# Mutating a minibinder against a Bacteroidota acyltransferase

The binder covers a largely hydrophobic surface formed by the target's N-terminal helix and neighboring helices and loops, with basic side chains along its edge. The target is a 1-acyl-sn-glycerol-3-phosphate acyltransferase from Bacteroidota, or possibly one domain of it. The binder has 64 residues, forming two helices and a short tail.

Target sequence: MLKLIGKLFLRLNGWTIADHTPKGIQDVKRCVIVAAPHTSNWDYPFAMSVFYALGVKVRFLAKDSLFKFPLGLIMKGSGGIPVYRSQRNNLVQTMIDLFASREELRLMIPAEGTRSFVREWKSGFYHVAYGAKVPIVLGFLDFKEKKGGFLNVYYPSGNYAKDLYEIQKLYSLIHPKNPDQYSLKDMKFD

Starting binder: MNEKELEALMAELMIQLVEVVKKVEKDPDDPELLKELKRIMDELIEAVPAYPEVIAKRDNDPPF

All structures and binding effects here are computed rather than measured. Each candidate is made from the incumbent, the best design so far, and compared with it. Mutations always refer to the binder.

## P52I/F64W

P52, in helix 2, touches target L66, while F64 ends the tail against target L61 and L91. Upon P52I/F64W, the complex is predicted to form more readily, and this candidate becomes the incumbent. I52 reaches target L71 as well as L66, whereas W64 only grazes its surroundings. Broader hydrophobic coverage may explain the gain, though neither mutation is tested alone.

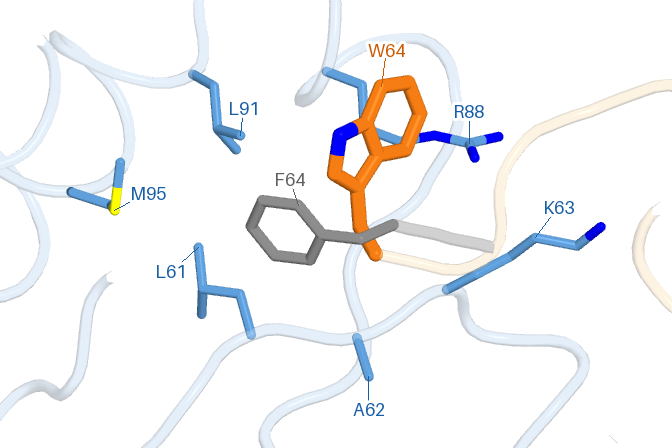
F64W near target L61, A62, K63 and R88, with the old side chain gray, the new one orange and target residues blue. Throughout, dashed lines are the polar contacts of just the one model drawn; the text follows the consensus of the predictions, so the two can differ.

## E7D/D42N

E7, in helix 1, forms a salt bridge with target K68 and touches P70; D42, in helix 2, brushes target W42. When E7D/D42N is introduced, the modelled complex is about as tight, so the incumbent stays. The shorter D7 keeps P70 but loses K68, suggesting that this bridge contributes little. N42 remains peripheral.

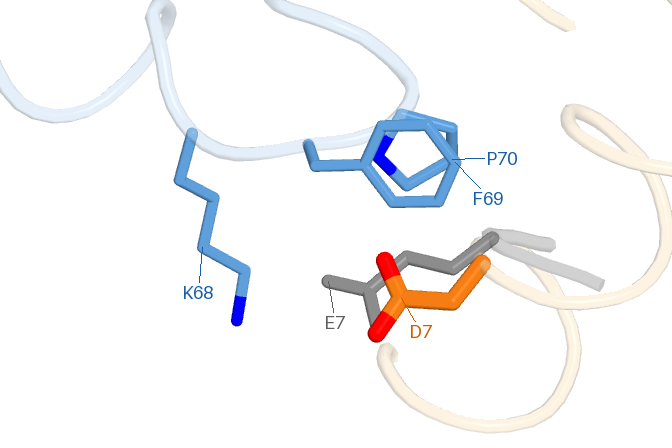
E7D beside target K68, F69 and P70.

## A11F/V21H

In helix 1, A11 meets target F69 and P70, and V21 meets target M1, L4 and I5. According to the model, A11F/V21H leaves binding essentially unaffected, and the pair is dropped. Both rings keep the same partners. Small contact gains and losses elsewhere may cancel.

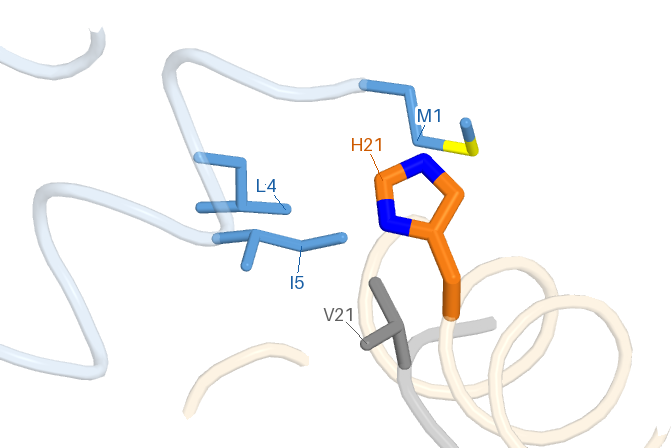
V21H beside target M1, L4 and I5.

## V21W

V21, lying against target M1, L4 and I5, now changes alone. V21W reads as a non-event for predicted binding and is not kept. Tryptophan also reaches target L8, but binder V24 loses that same partner and binder E25 loses L4. The larger ring seems to trade contacts with its neighbors.

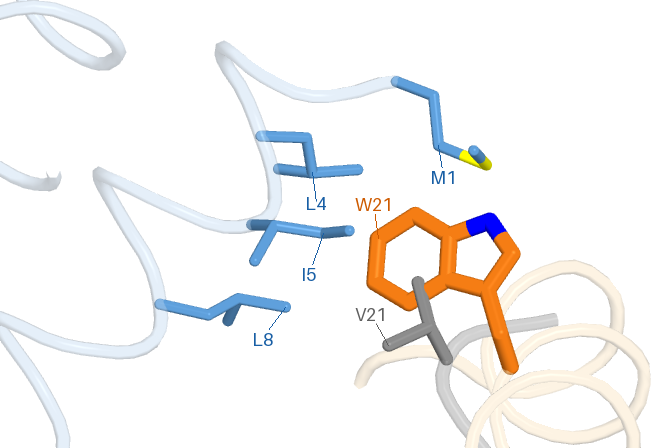
V21W with target M1, L4, I5 and L8.

## E7Y/D61Y

E7 pairs with target K68 and touches P70, while D61, in the tail, pairs with target R85 and R88. The E7Y/D61Y variant is predicted to bind far worse and is discarded. Y7 lies against target F69 and P70, and Y61 touches K63 and hydrogen-bonds to R88, but their salt bridges are gone. Since E7D loses K68 without evident cost, removing the acid from the arginine patch is a plausible cause, although tyrosine at position 7 could also be responsible.

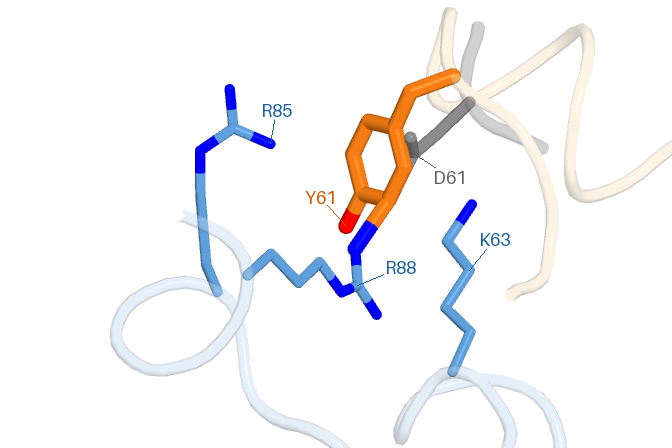
D61Y among target K63, R85 and R88.

## D29Q/L37M

D29, in the loop between the helices, pairs with target R11; L37, in helix 2, contacts target L8 and L12. Introduced into this binder, D29Q/L37M is a neutral change for predicted binding, and the incumbent stands. Q29 lets go of the target and M37 retains only L8, so the R11 bridge appears dispensable.

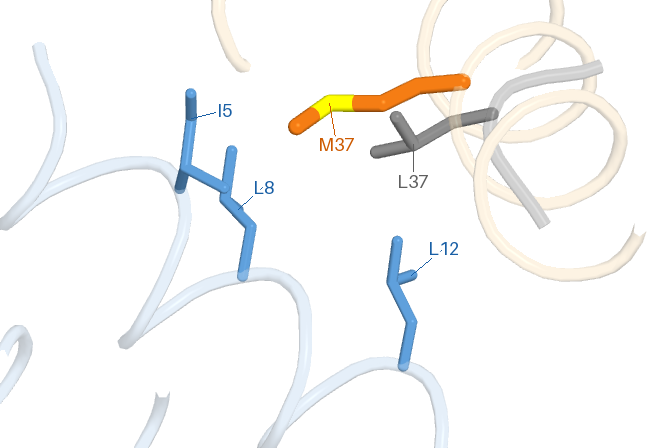
L37M near target I5, L8 and L12.

## A11L/L37A

A11 sits against target F69 and P70, and L37 against target L8 and L12. Upon A11L/L37A, the complex is predicted to form far more readily, making this the new incumbent. L11 keeps the same partners, while A37 hardly reaches the target. Nearby, binder L34 gains target R11 and binder M41 gains L8. Leucine may fill the space by F69 better, and alanine may let helix 2 settle closer, but their shares cannot be separated.

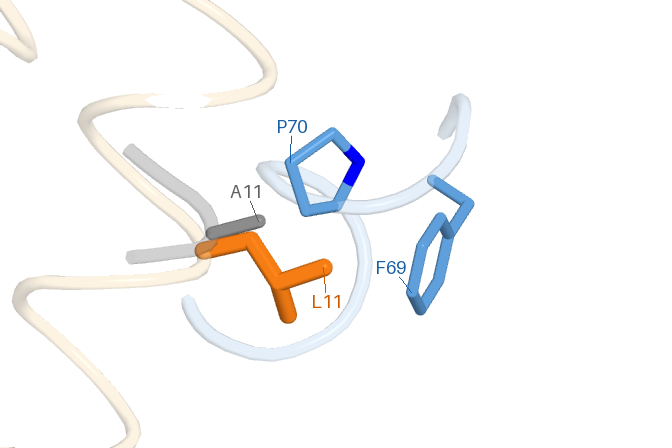
A11L against target F69 and P70.

## E3D/P63F

E3, near the start of helix 1, pairs with target K68. P63, in the tail, touches target L66 and makes a backbone hydrogen bond with K63. With E3D/P63F introduced, the computed complex is about as tight as before, and neither mutation is retained. D3 loses K68, while F63 spreads across target K63, V83, R88 and L91. Binder D61 now hydrogen-bonds to K63 through the backbone, so the tail may simply swap one hold for another.

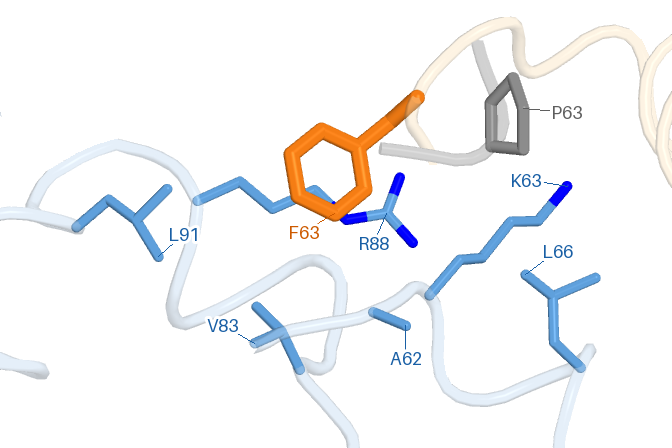
P63F with target K63, L66, V83, R88 and L91.

## D61E

In the incumbent, D61 forms salt bridges with target K63 and R88. According to the model, D61E leaves binding much the same, so aspartate stays. Glutamate keeps both partners and adds target R85. This basic patch apparently accepts either length of acid.

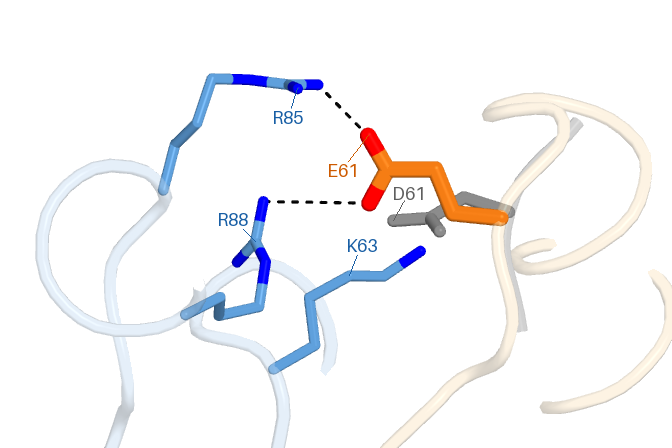
D61E among target K63, R85 and R88.

## M14F/L44Y

M14, in helix 1, contacts target P70, L73 and I74; L44, in helix 2, also meets I74. M14F/L44Y amounts to no real change in predicted binding and is set aside. F14 retains only I74, which Y44 just skims. New contacts elsewhere along helix 1 may offset these losses.

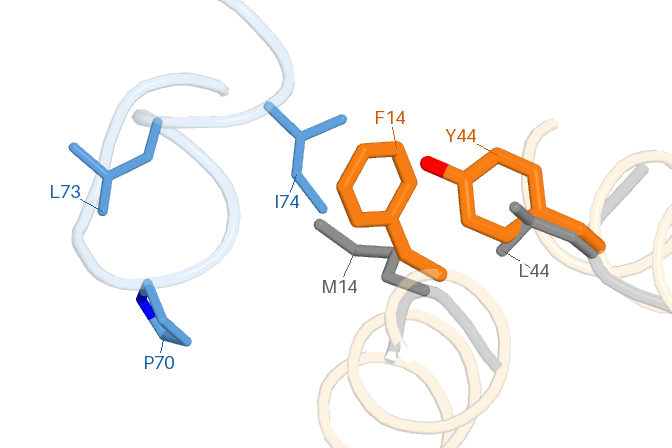
M14F and L44Y around target P70, L73 and I74.

## L17F/I45V

L17, in helix 1, touches target I5, and I45, in helix 2, sits among target F9, W42 and P45. The L17F/I45V variant is expected to bind worse, so the incumbent remains. F17 still meets I5, but V45 no longer reaches F9. The smaller valine may underfill this aromatic patch, though crowding by F17 cannot be excluded.

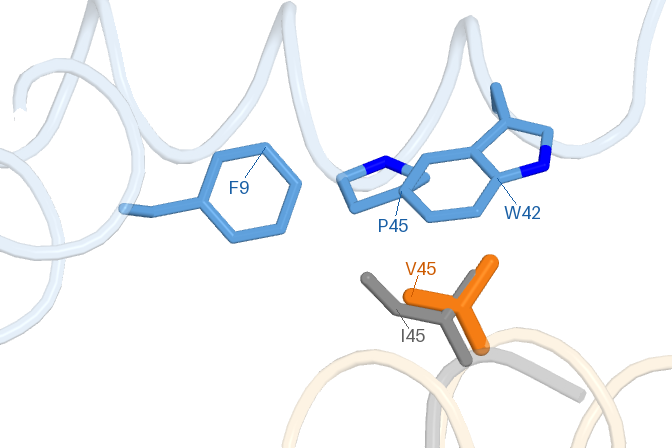
I45V beside target F9, W42 and P45.

## V24M

V24, late in helix 1, rests against target L8. In this binder, V24M is a large setback for predicted binding and is rejected. Methionine still touches L8, so the contacts do not explain the drop. One possibility is that the site has room only for a compact side chain.

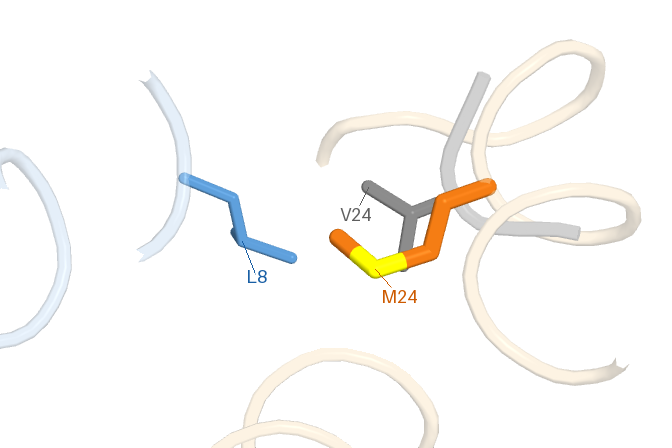
V24M next to target L8.

## E3A/A37L

E3 pairs with target K68, and A37 makes only glancing contact with target L8 and L12. Upon E3A/A37L, the complex is predicted to form less readily, and the candidate is dropped. A3 loses K68. The restored leucine engages L8 and L12, yet binder L17 loses target I5 and binder M10 loses P70. Because the candidate carrying E3D tolerates losing K68, bulk at position 37 is the likelier cause, perhaps by propping the surfaces apart.

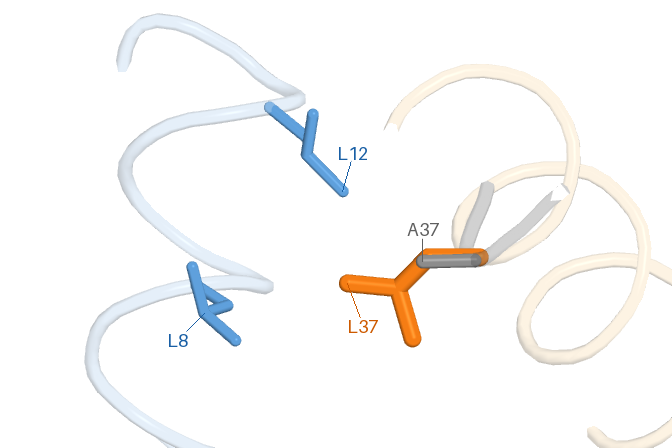
A37L facing target L8 and L12.

## E3Q

E3, a partner of target K68, now changes by itself. When E3Q is introduced, the modelled complex is essentially no different, and E3 stays. Both Q3 and binder E7 lose their hold on K68. These bridges are probably minor, which strengthens the suspicion that A37L causes the preceding loss.

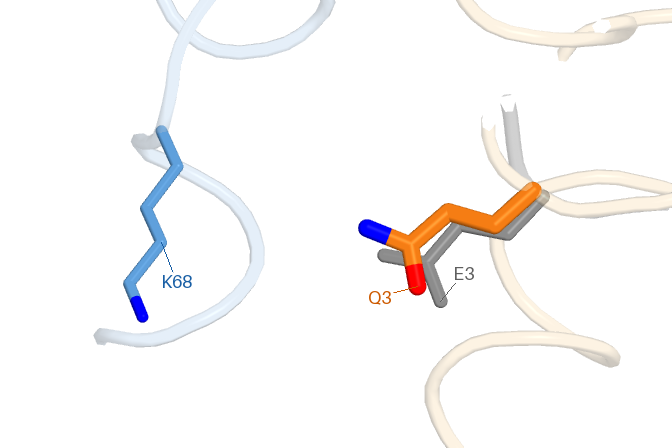
E3Q near target K68.

## E25K/P63I

E25, at the end of helix 1, touches target L4; P63 contacts target L66 and bonds to the K63 backbone. According to the model, E25K/P63I has little effect on binding, so the incumbent holds. K25 still meets L4, presumably through its nonpolar stem, which either charge can supply. I63 keeps L66, and binder D61 again picks up a backbone hydrogen bond with K63.

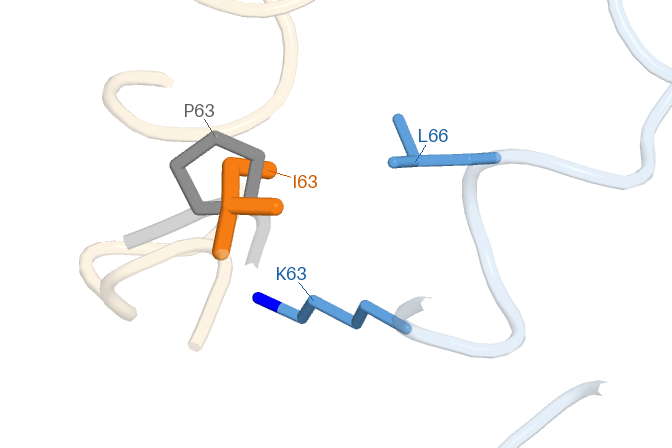
P63I beside target K63 and L66.

## L44N

L44 lies against target I74. L44N comes out as a loss for predicted binding and is not adopted. Asparagine makes no lasting contact with the target. Tyrosine is tolerated here alongside M14F despite scant contact, so the cost may come from placing a small, polar, poor helix former in hydrophobic surroundings.

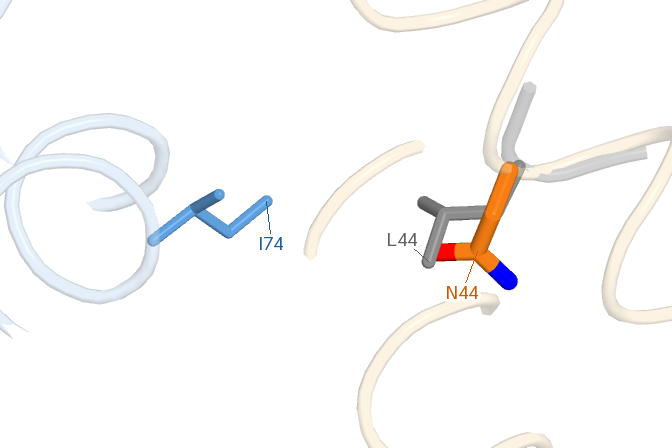
L44N near target I74.

## D59E

D59, at the end of helix 2, leans on target K63 and forms a salt bridge with it. The D59E variant is predicted to bind about the same, so aspartate is retained. Glutamate preserves the bridge and adds a hydrogen bond to target S65, which probably gains little because it competes with water.

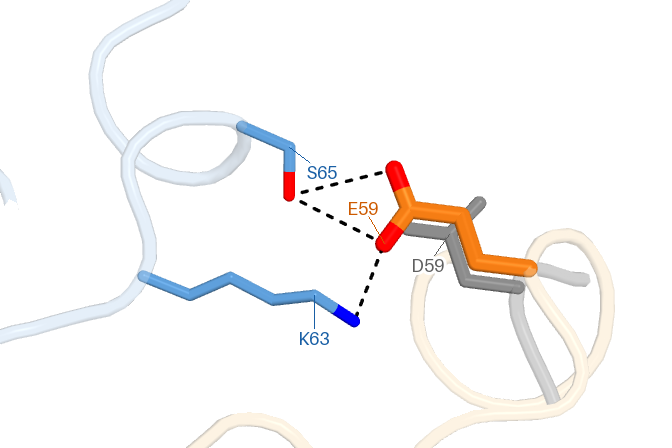
D59E with target K63 and S65.

## P49F

P49, in helix 2, touches target N41. Introduced into this binder, P49F is an improvement for predicted binding and becomes the incumbent. The ring keeps N41 and extends onto target W42 and P45. Aromatic side chains pack well against tryptophan and proline, so phenylalanine probably covers surface that the small P49 leaves open.

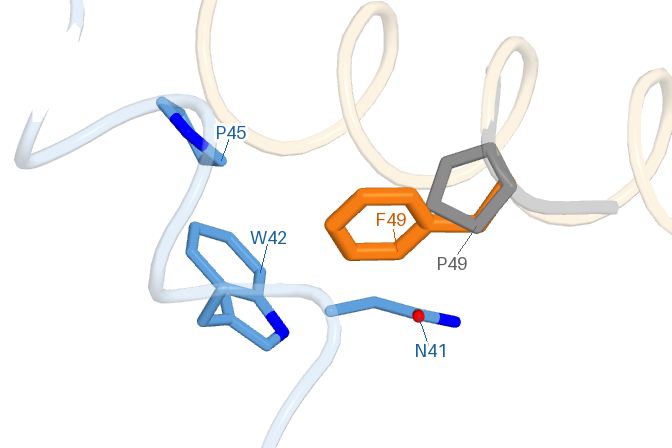
P49F against target N41, W42 and P45.

## The final design

The best design carries A11L/L37A/P49F/P52I/F64W. It is predicted to bind far better than the starting binder, and its modelled interface is confident. I52 and W64 are not among its steady contacts, so their role remains uncertain.

Final binder: MNEKELEALMLELMIQLVEVVKKVEKDPDDPELLKEAKRIMDELIEAVFAYIEVIAKRDNDPPW

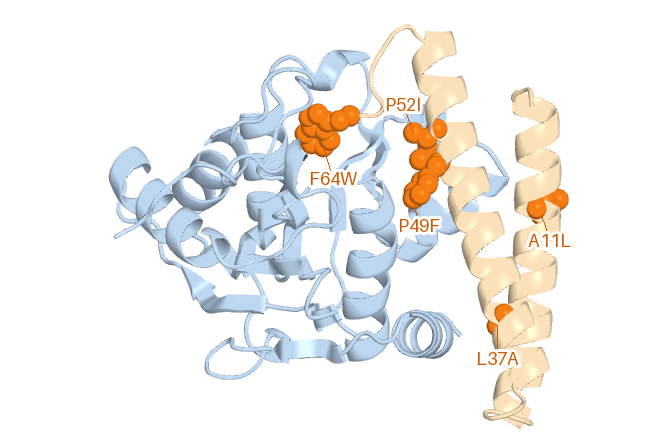
The final complex, with the target pale blue, the binder pale orange and side chains that differ from the start as orange spheres.

## What this target wants

The predictions favor a hydrophobic face with side chains sized to each site. Binder L11, M10, M14 and L44 cover the target stretch from F69 to I74, while L17, V21, V24 and M41 line the target's N-terminal helix. Binder I45 and an aromatic residue at 49 cover the patch around target W42 and P45. Compact residues are favored opposite target L8: valine at 24 and, probably, alanine at 37.

At the edge, the predictions favor keeping acids at binder positions 59 and 61, facing target K63 and R88, with either aspartate or glutamate accepted. Salt bridges to target K68 and R11 appear optional.

The predictions argue against methionine at 24 and asparagine at 44. Less certainly, because these changes come in pairs, they discourage leucine at 37, valine at 45 and replacing the acid at 61 with tyrosine.